# Side-chain replacements in a nanobody designed against a PqqD family protein

The target was a PqqD family protein from Candidatus Portnoybacteria.

Target sequence: MEKLNSIYRKNPTVVTKKIGDRIIIVPTQQQTNDFESVFSLNDMAAGIWVMIDGQTPLSTIKERIFQTFDVAPKQAHKDLTDFVLRLKGLNMILLC

Starting nanobody, numbered sequentially rather than by an antibody scheme: EVQLVESGGGLVQAGGSLRLSCVASGIISDDTIMAWYRQPPGNERDWVATIFGDLILYADSVKGRFTVSRDNAKNTLYLQMNSLEPEDTATYYCWDDNRNIWGQGTLVTVSS

The two are predicted to dock like this:
Amino acid sequence: MEKLNSIYRKNPTVVTKKIGDRIIIVPTQQQTNDFESVFSLNDMAAGIWVMIDGQTPLSTIKERIFQTFDVAPKQAHKDLTDFVLRLKGLNMILLC
Amino acid sequence: EVQLVESGGGLVQAGGSLRLSCVASGIISDDTIMAWYRQPPGNERDWVATIFGDLILYADSVKGRFTVSRDNAKNTLYLQMNSLEPEDTATYYCWDDNRNIWGQGTLVTVSS
Repeated sequence: MEKLNSIYRKNPTVVTKKIGDRIIIVPTQQQTNDFESVFSLNDMAAGIWVMIDGQTPLSTIKERIFQTFDVAPKQAHKDLTDFVLRLKGLNMILLC
Repeated sequence: EVQLVESGGGLVQAGGSLRLSCVASGIISDDTIMAWYRQPPGNERDWVATIFGDLILYADSVKGRFTVSRDNAKNTLYLQMNSLEPEDTATYYCWDDNRNIWGQGTLVTVSS
């Protein structure tokens, strides 16, 4: 369960790149012999990613994303929580 | 080690404009996620804007009045502040997300 008062920071081993009009995140620290996976972010996911800054609660990020993108509040909540769960499971973000 | 140094703050009357600069001692690029924050006197640090390549996000309170830009050749991030209001009074901080470093801040005071 994601708590909206939780604050996450980006895992410092993850590199963020802009390639063309895509935003890509790449884990660079790994277990031995594993190759990095590359994750391409759509516009909303990229917005969430850049807002994860180690000092902003998820509730505030949700409000910023809702104000920026043309989505209903329930959809913004679902999109945020689904994406955060995915990032956490992939060790791309760390709970503060 | 990389450092961020903000400058351009000062005293300005309401309705005025200021341009803040944040000079990095290391390379910044379109791959660098950077942001402006501000801390009003006696209050928490508030987000102002974030830039990553062509992606720029602004807080609602500054949309249409503030503009972020970056000059990669000069390793400099800018904040152009127009139509300033007394509520914009704060110490403004530059932040580099990739390196997790803050500048020391520059004070902006907007008088009535």

All structures and binding effects described here were predicted by computation, and none was measured in an experiment.

## Y to T at position 58

Replacing Y with T at position 58, in CDR2, left predicted binding about level with the starting design, which remained the parent. Neither side chain made a consistent contact with the target, which probably explains the tolerance.

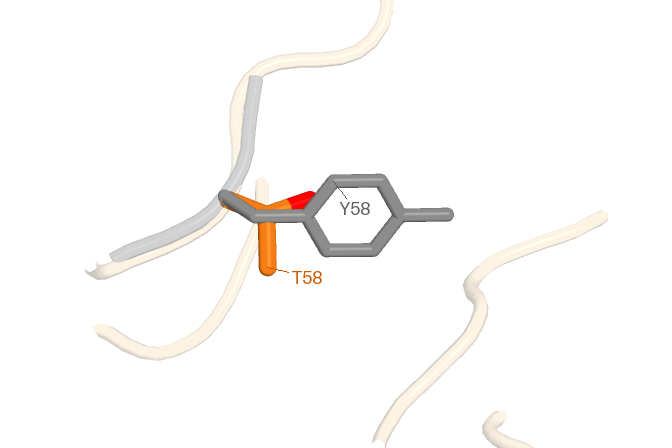
Y to T at position 58, with the old side chain gray and the new one orange; target residues, blue in close-ups, were too distant to be drawn. Only one of the repeated predictions is pictured each time, with dashes for its possible hydrogen bonds; the text follows the consensus of the predictions, so the two can differ.

## D to N at position 54

The variant with D to N at position 54, in CDR2, was comparable to the parent by the score and was not retained. D54 had rested against target K18 and formed a salt bridge with it, whereas the neutral N54 only grazed that lysine. The charge pair therefore appeared to contribute little.

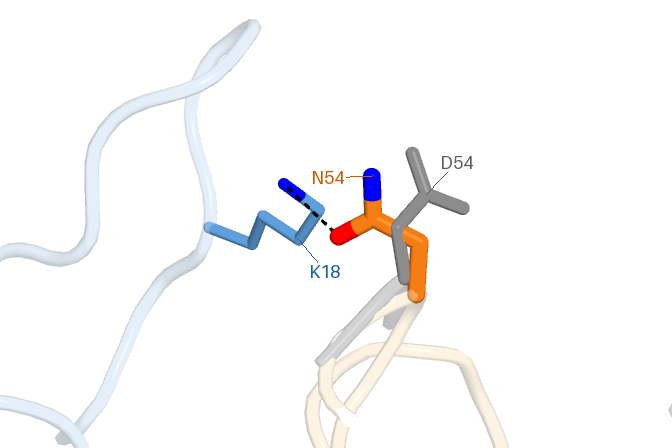
D to N at position 54, beside target K18.

## L to G at position 57

L to G at position 57, in CDR2, was predicted to weaken binding greatly, and the parent was kept. L57 had lain against target M51, a pairing of two flexible nonpolar side chains. The variant could not be placed reliably on the target, so its contacts were unknown, but removing the leucine plausibly left a hydrophobic patch uncovered.

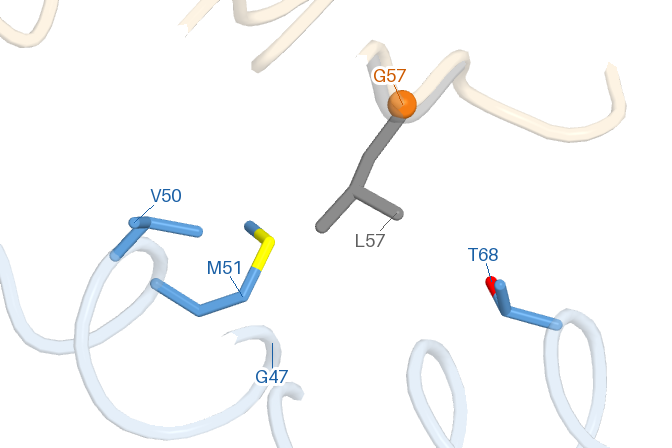
L to G at position 57, overlaid on the parent's pose, with target G47, V50, M51 and T68.

## T to S at position 50 and D to G at position 54

Two CDR2 replacements, T to S at position 50 and D to G at position 54, together made no appreciable difference to the score and were not adopted. Binder T50 had packed against target V50, which S50 scarcely reached, and G54 gave up the salt bridge to target K18. Binder L55 also lost contact with target V50, while L57 gained target G47 and V50. This repacking may have offset the losses, and the acid at position 54 again seemed dispensable.

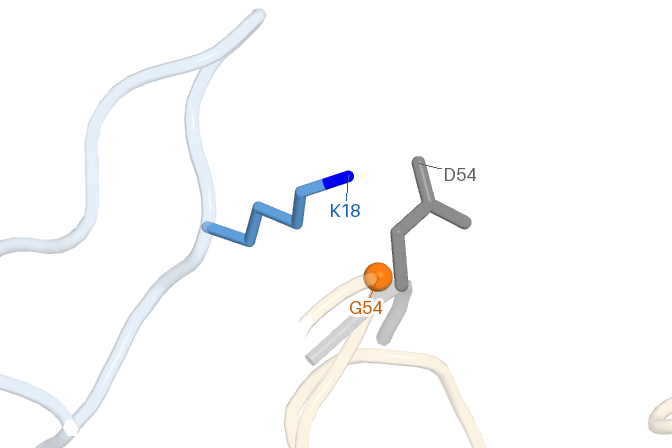
D to G at position 54, beside target K18.

## F to L at position 52 and D to W at position 54

Combining F to L at position 52 with D to W at position 54 was predicted to strengthen binding, and this variant became the parent. In CDR2, L52 kept the contacts that F52 had made with target T16, I23 and V50. W54 exchanged the salt bridge for packing against target K18 and D43, while binder D30, in CDR1, gained its own contact and salt bridge with K18.

A broad indole ring can cover the hydrocarbon stem of a lysine while leaving its charged tip free for an acid. That arrangement may have helped, although this comparison did not separate the two replacements.

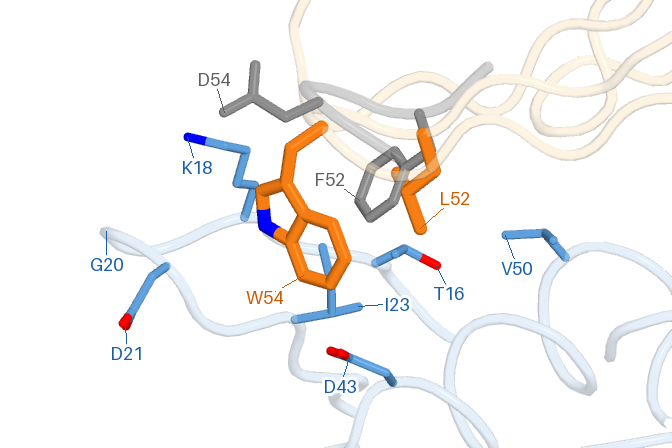
F to L at position 52 and D to W at position 54, with target T16, K18, G20, D21, I23, D43 and V50.

## I to F at position 33

With I to F at position 33, in CDR1, the variant was far inferior by the score and was discarded. I33 had contacted V50 on a target helix, and no dependable binding geometry emerged with F33. The larger, rigid ring may not have fitted the space that isoleucine occupied.

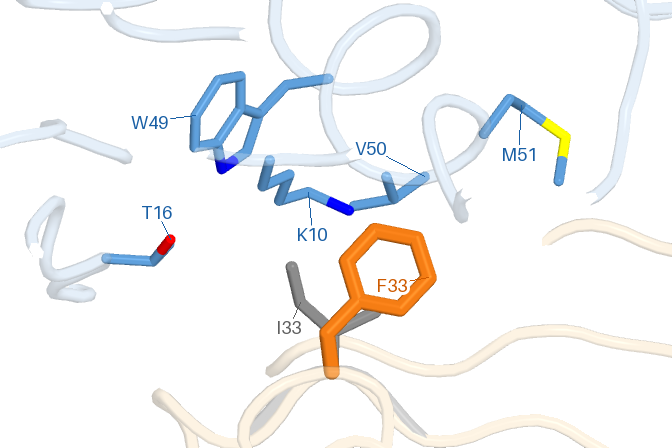
I to F at position 33, overlaid on the parent's pose, with target K10, T16, W49, V50 and M51.

## I to W at position 33 and G to A at position 53

I to W at position 33, paired with G to A at position 53 in CDR2, was predicted to weaken binding severely, so the parent stood. In the parent, I33 met target V50 and G53 only brushed target K18; the variant's placement was too uncertain to assign contacts. Crowding by tryptophan would agree with the phenylalanine result, but the effect of each replacement could not be read from the pair.

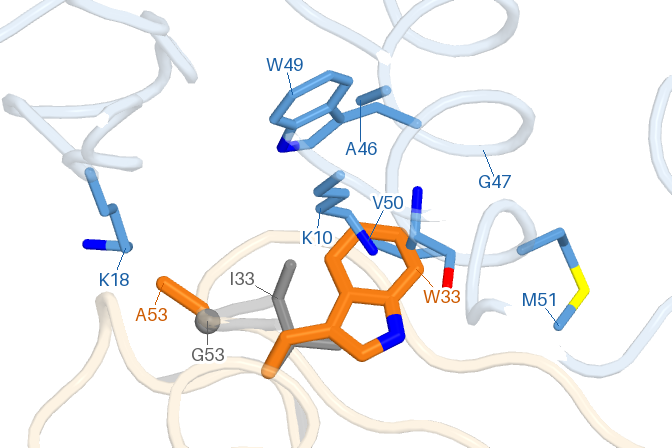
I to W at position 33 and G to A at position 53, overlaid on the parent's pose, with target residues including K10, K18, W49 and V50.

## L to T at position 55

L to T at position 55, in CDR2, gave a variant far inferior to the parent by the score, and it was dropped. Leucine had supplied nonpolar contact with A46 and V50 on the target helix. The threonine variant had no trustworthy modelled complex, possibly because a shorter, more polar side chain covered this surface poorly.

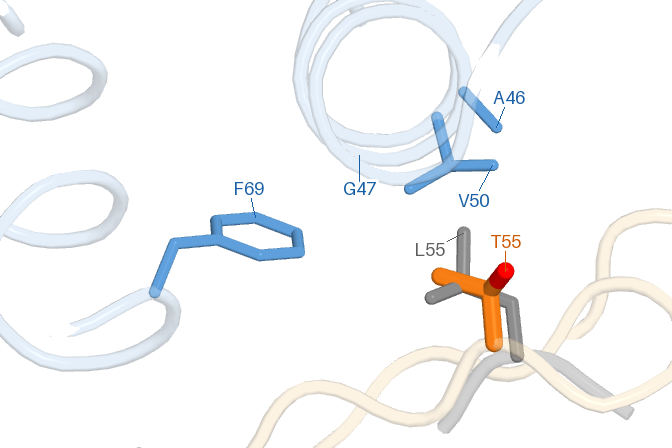
L to T at position 55, with target A46, G47, V50 and F69.

## L to V at position 55

Replacing L with V at position 55 was predicted to weaken binding sharply, and L55 stayed. The parent's contacts with target A46 and V50 again gave way to an uncertain placement. Since valine is nonpolar, polarity alone was unlikely to explain the threonine result. Both residues are shorter than leucine and branch next to the backbone, suggesting that reach or shape mattered.

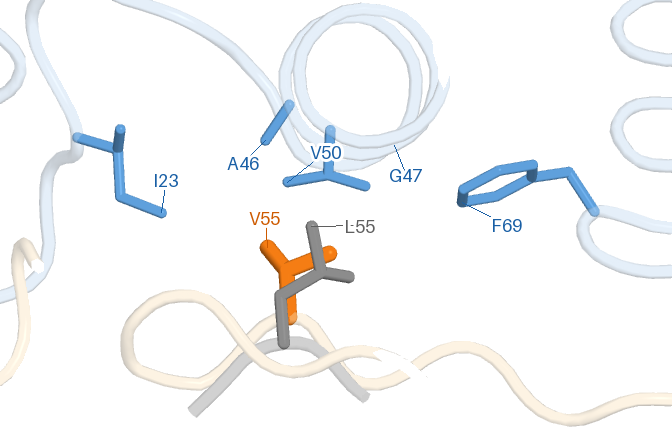
L to V at position 55, with target I23, A46, G47, V50 and F69.

## I to Y at position 33 and L to F at position 55

The variant carrying I to Y at position 33 and L to F at position 55 was greatly inferior by the score and was not kept. Both original side chains had touched target V50, with L55 also meeting A46, and the new contacts could not be established. An aromatic residue at position 33 had already been costly alone, so the loss could not be assigned to F55.

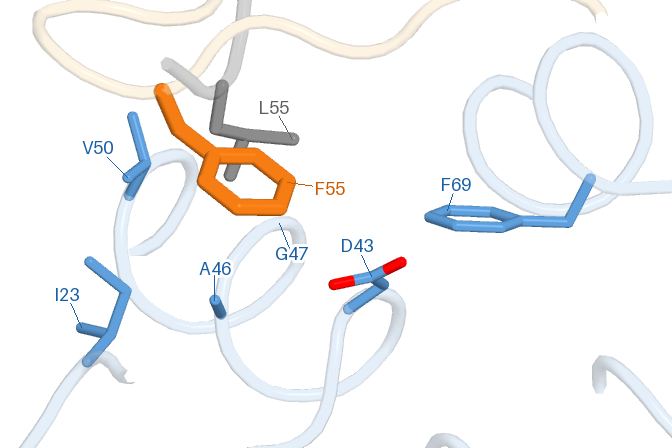
L to F at position 55, with target I23, D43, A46, G47, V50 and F69.

## D to E at position 31 and L to G at position 55

D to E at position 31 together with L to G at position 55 was predicted to weaken binding greatly, leaving the parent unchanged. In CDR1, D31 had packed against target K17, formed a salt bridge with it and hydrogen-bonded to the backbone of target K18. The variant yielded no reliable complex. The longer glutamate may have disturbed that geometry, but removing the leucine from target A46 and V50 could also have accounted for the result.

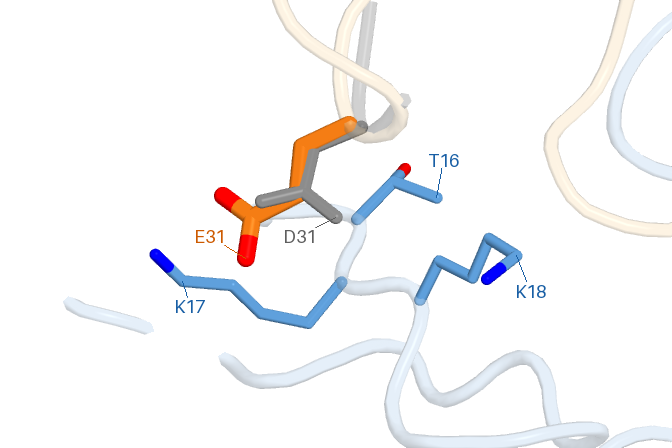
D to E at position 31, overlaid on the parent's pose, with target T16, K17 and K18.

## L to S at position 57

By the score, L to S at position 57 was far inferior, and leucine was retained. In this parent L57 contacted target G47, M51 and T68, whereas the serine variant could not be positioned with confidence. Taken with the glycine result, this suggested that the site needed a sizeable nonpolar side chain.

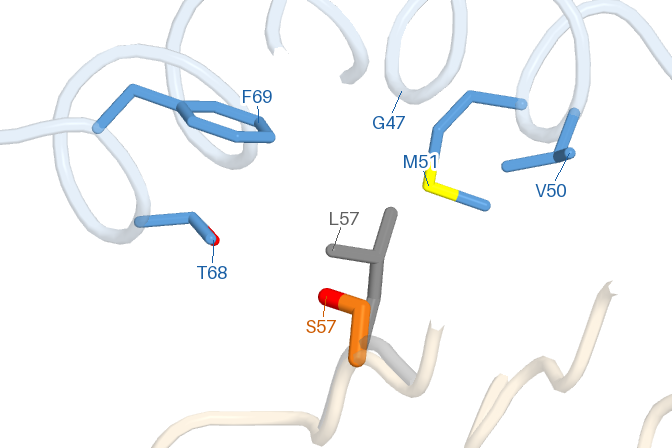
L to S at position 57, overlaid on the parent's pose, with target G47, V50, M51, T68 and F69.

## G to A at position 53

G to A at position 53 alone was predicted to strengthen binding greatly, giving a new parent with L52, A53 and W54. Glycine had hardly reached target K18, but alanine packed against it. Binder W54 also gained a hydrogen bond to target D43, and binder T50 gained contact with target M51.

The added methyl group may have filled a small gap and steadied the loop. Its earlier pairing with W33 had shown no such benefit, presumably because the tryptophan overrode it.

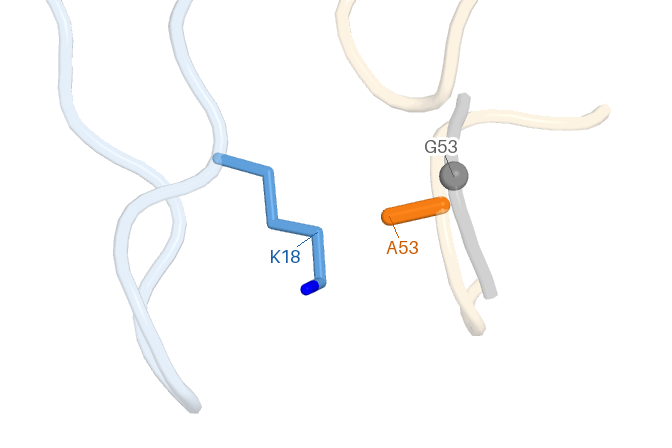
G to A at position 53, beside target K18.

## W to D at position 54

W to D at position 54 was predicted to weaken binding and was not carried forward. W54 had spread over target K18, D21, R22 and I23 and hydrogen-bonded to D43, whereas D54 made only a salt bridge with K18. Binder D30 lost its packing and salt bridge with that lysine, and binder T50 lost target M51.

This single replacement isolated the advantage of tryptophan in this parent. An acid at position 54 may simply have competed with D30 for the same charge while covering less surface.

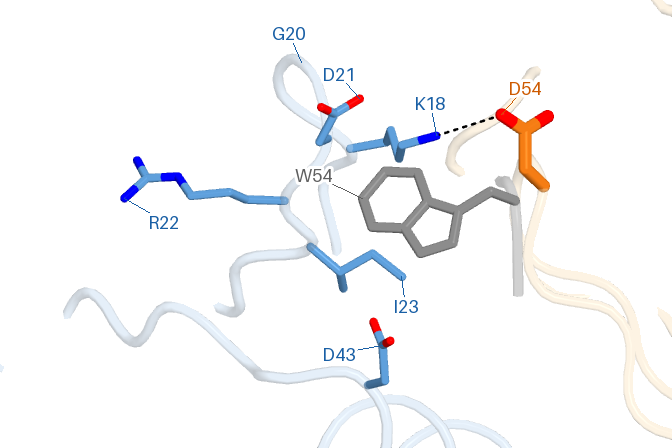
W to D at position 54, with target K18, G20, D21, R22, I23 and D43.

## I to D at position 33

The variant with I to D at position 33 was far inferior by the score and was set aside. I33 had sat against target V50, and no credible placement was found with aspartate. Burying a charge beside valine would probably be costly. With the aromatic variants, this pointed to a need for both moderate size and nonpolar character.

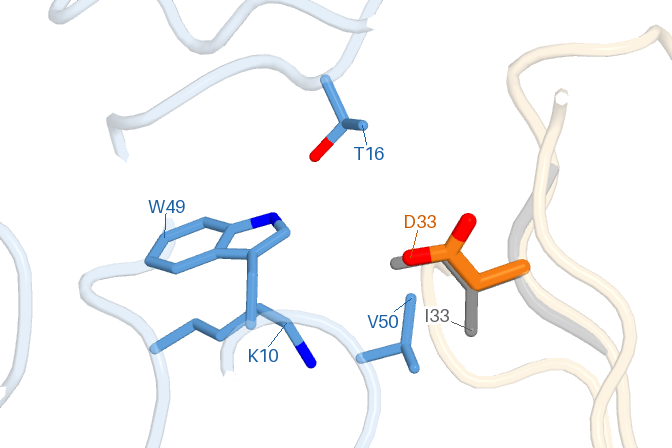
I to D at position 33, overlaid on the parent's pose, with target K10, T16, W49 and V50.

## W to E at position 54 and L to F at position 55

W to E at position 54 combined with L to F at position 55 was inferior by the score, and the parent remained. E54 replaced the broad tryptophan contacts with a salt bridge to target K18. As with aspartate, binder D30 lost K18 and binder T50 lost target M51. F55 reached target I23, D43, A46 and G47, where L55 in this parent had touched only A46.

Phenylalanine could thus be accommodated in the modelled interface. The resemblance to the D54 variant suggested that losing tryptophan contributed to the decline, but the separate effect of F55 remained unknown.

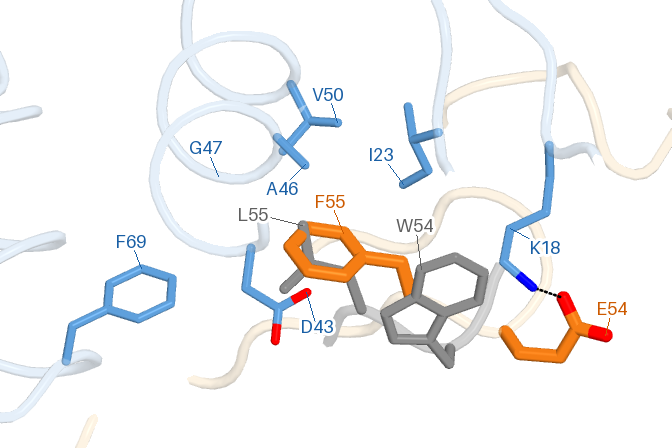
W to E at position 54 and L to F at position 55, with target K18, I23, D43, A46, G47, V50 and F69.

## D to R at position 30 and Y to E at position 58

D to R at position 30 with Y to E at position 58 was predicted to weaken binding severely, and neither replacement was kept. D30 had packed against target K18 and paired with its charge, while Y58 had no persistent target contact. The variant's binding geometry was unresolved. Repulsion between arginine and the lysine was a plausible cause, although an indirect effect of E58 could not be excluded.

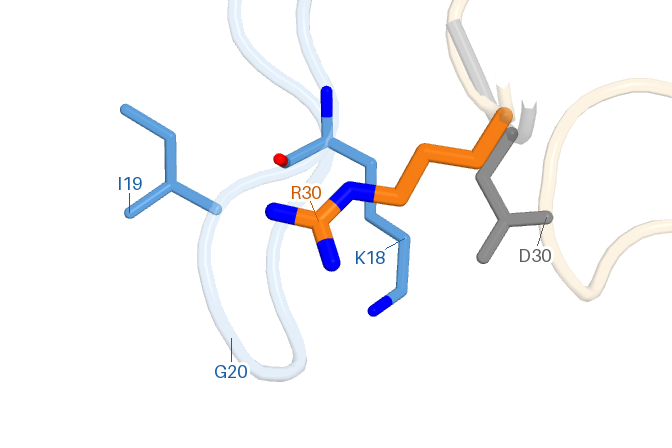
D to R at position 30, overlaid on the parent's pose, with target K18, I19 and G20.

## The final design and what the predictions favored

The best design carried F to L at position 52, G to A at position 53 and D to W at position 54. It was far superior to the starting nanobody by the score, and its interface was predicted with confidence.

Final sequence: EVQLVESGGGLVQAGGSLRLSCVASGIISDDTIMAWYRQPPGNERDWVATILAWLILYADSVKGRFTVSRDNAKNTLYLQMNSLEPEDTATYYCWDDNRNIWGQGTLVTVSS

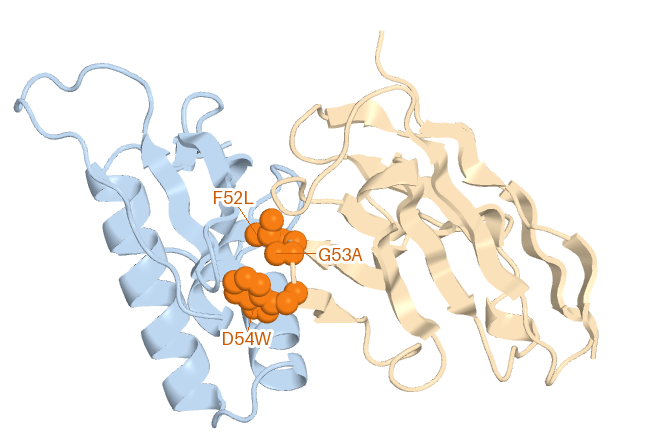
The whole final complex, with the target pale blue, the binder pale orange and the side chains that differ from the start as orange spheres.

The predictions favored nonpolar coverage of the target helix spanning A46 to M51. Binder I33 met target V50, L55 met A46, and L57 met G47 and M51, while L52 linked target V50 with T16 and I23. Around target K18, they favored a small methyl group at binder position 53 and tryptophan at position 54, with binder D30 supplying the opposite charge.

Polar contacts completed the modelled interface: binder D31 with target K17 and the K18 backbone, binder D97 with target K10, binder Y37 with target D53, and binder D60 and K63 with target Q67. These were not tested individually, nor was the packing of binder W47 against target M51 and R64.

The predictions argued against aromatic or acidic residues at position 33, short branched residues at position 55, and glycine or serine at position 57. They also disfavored exchanging W54 for an acid and, less certainly, placing a positive charge at position 30.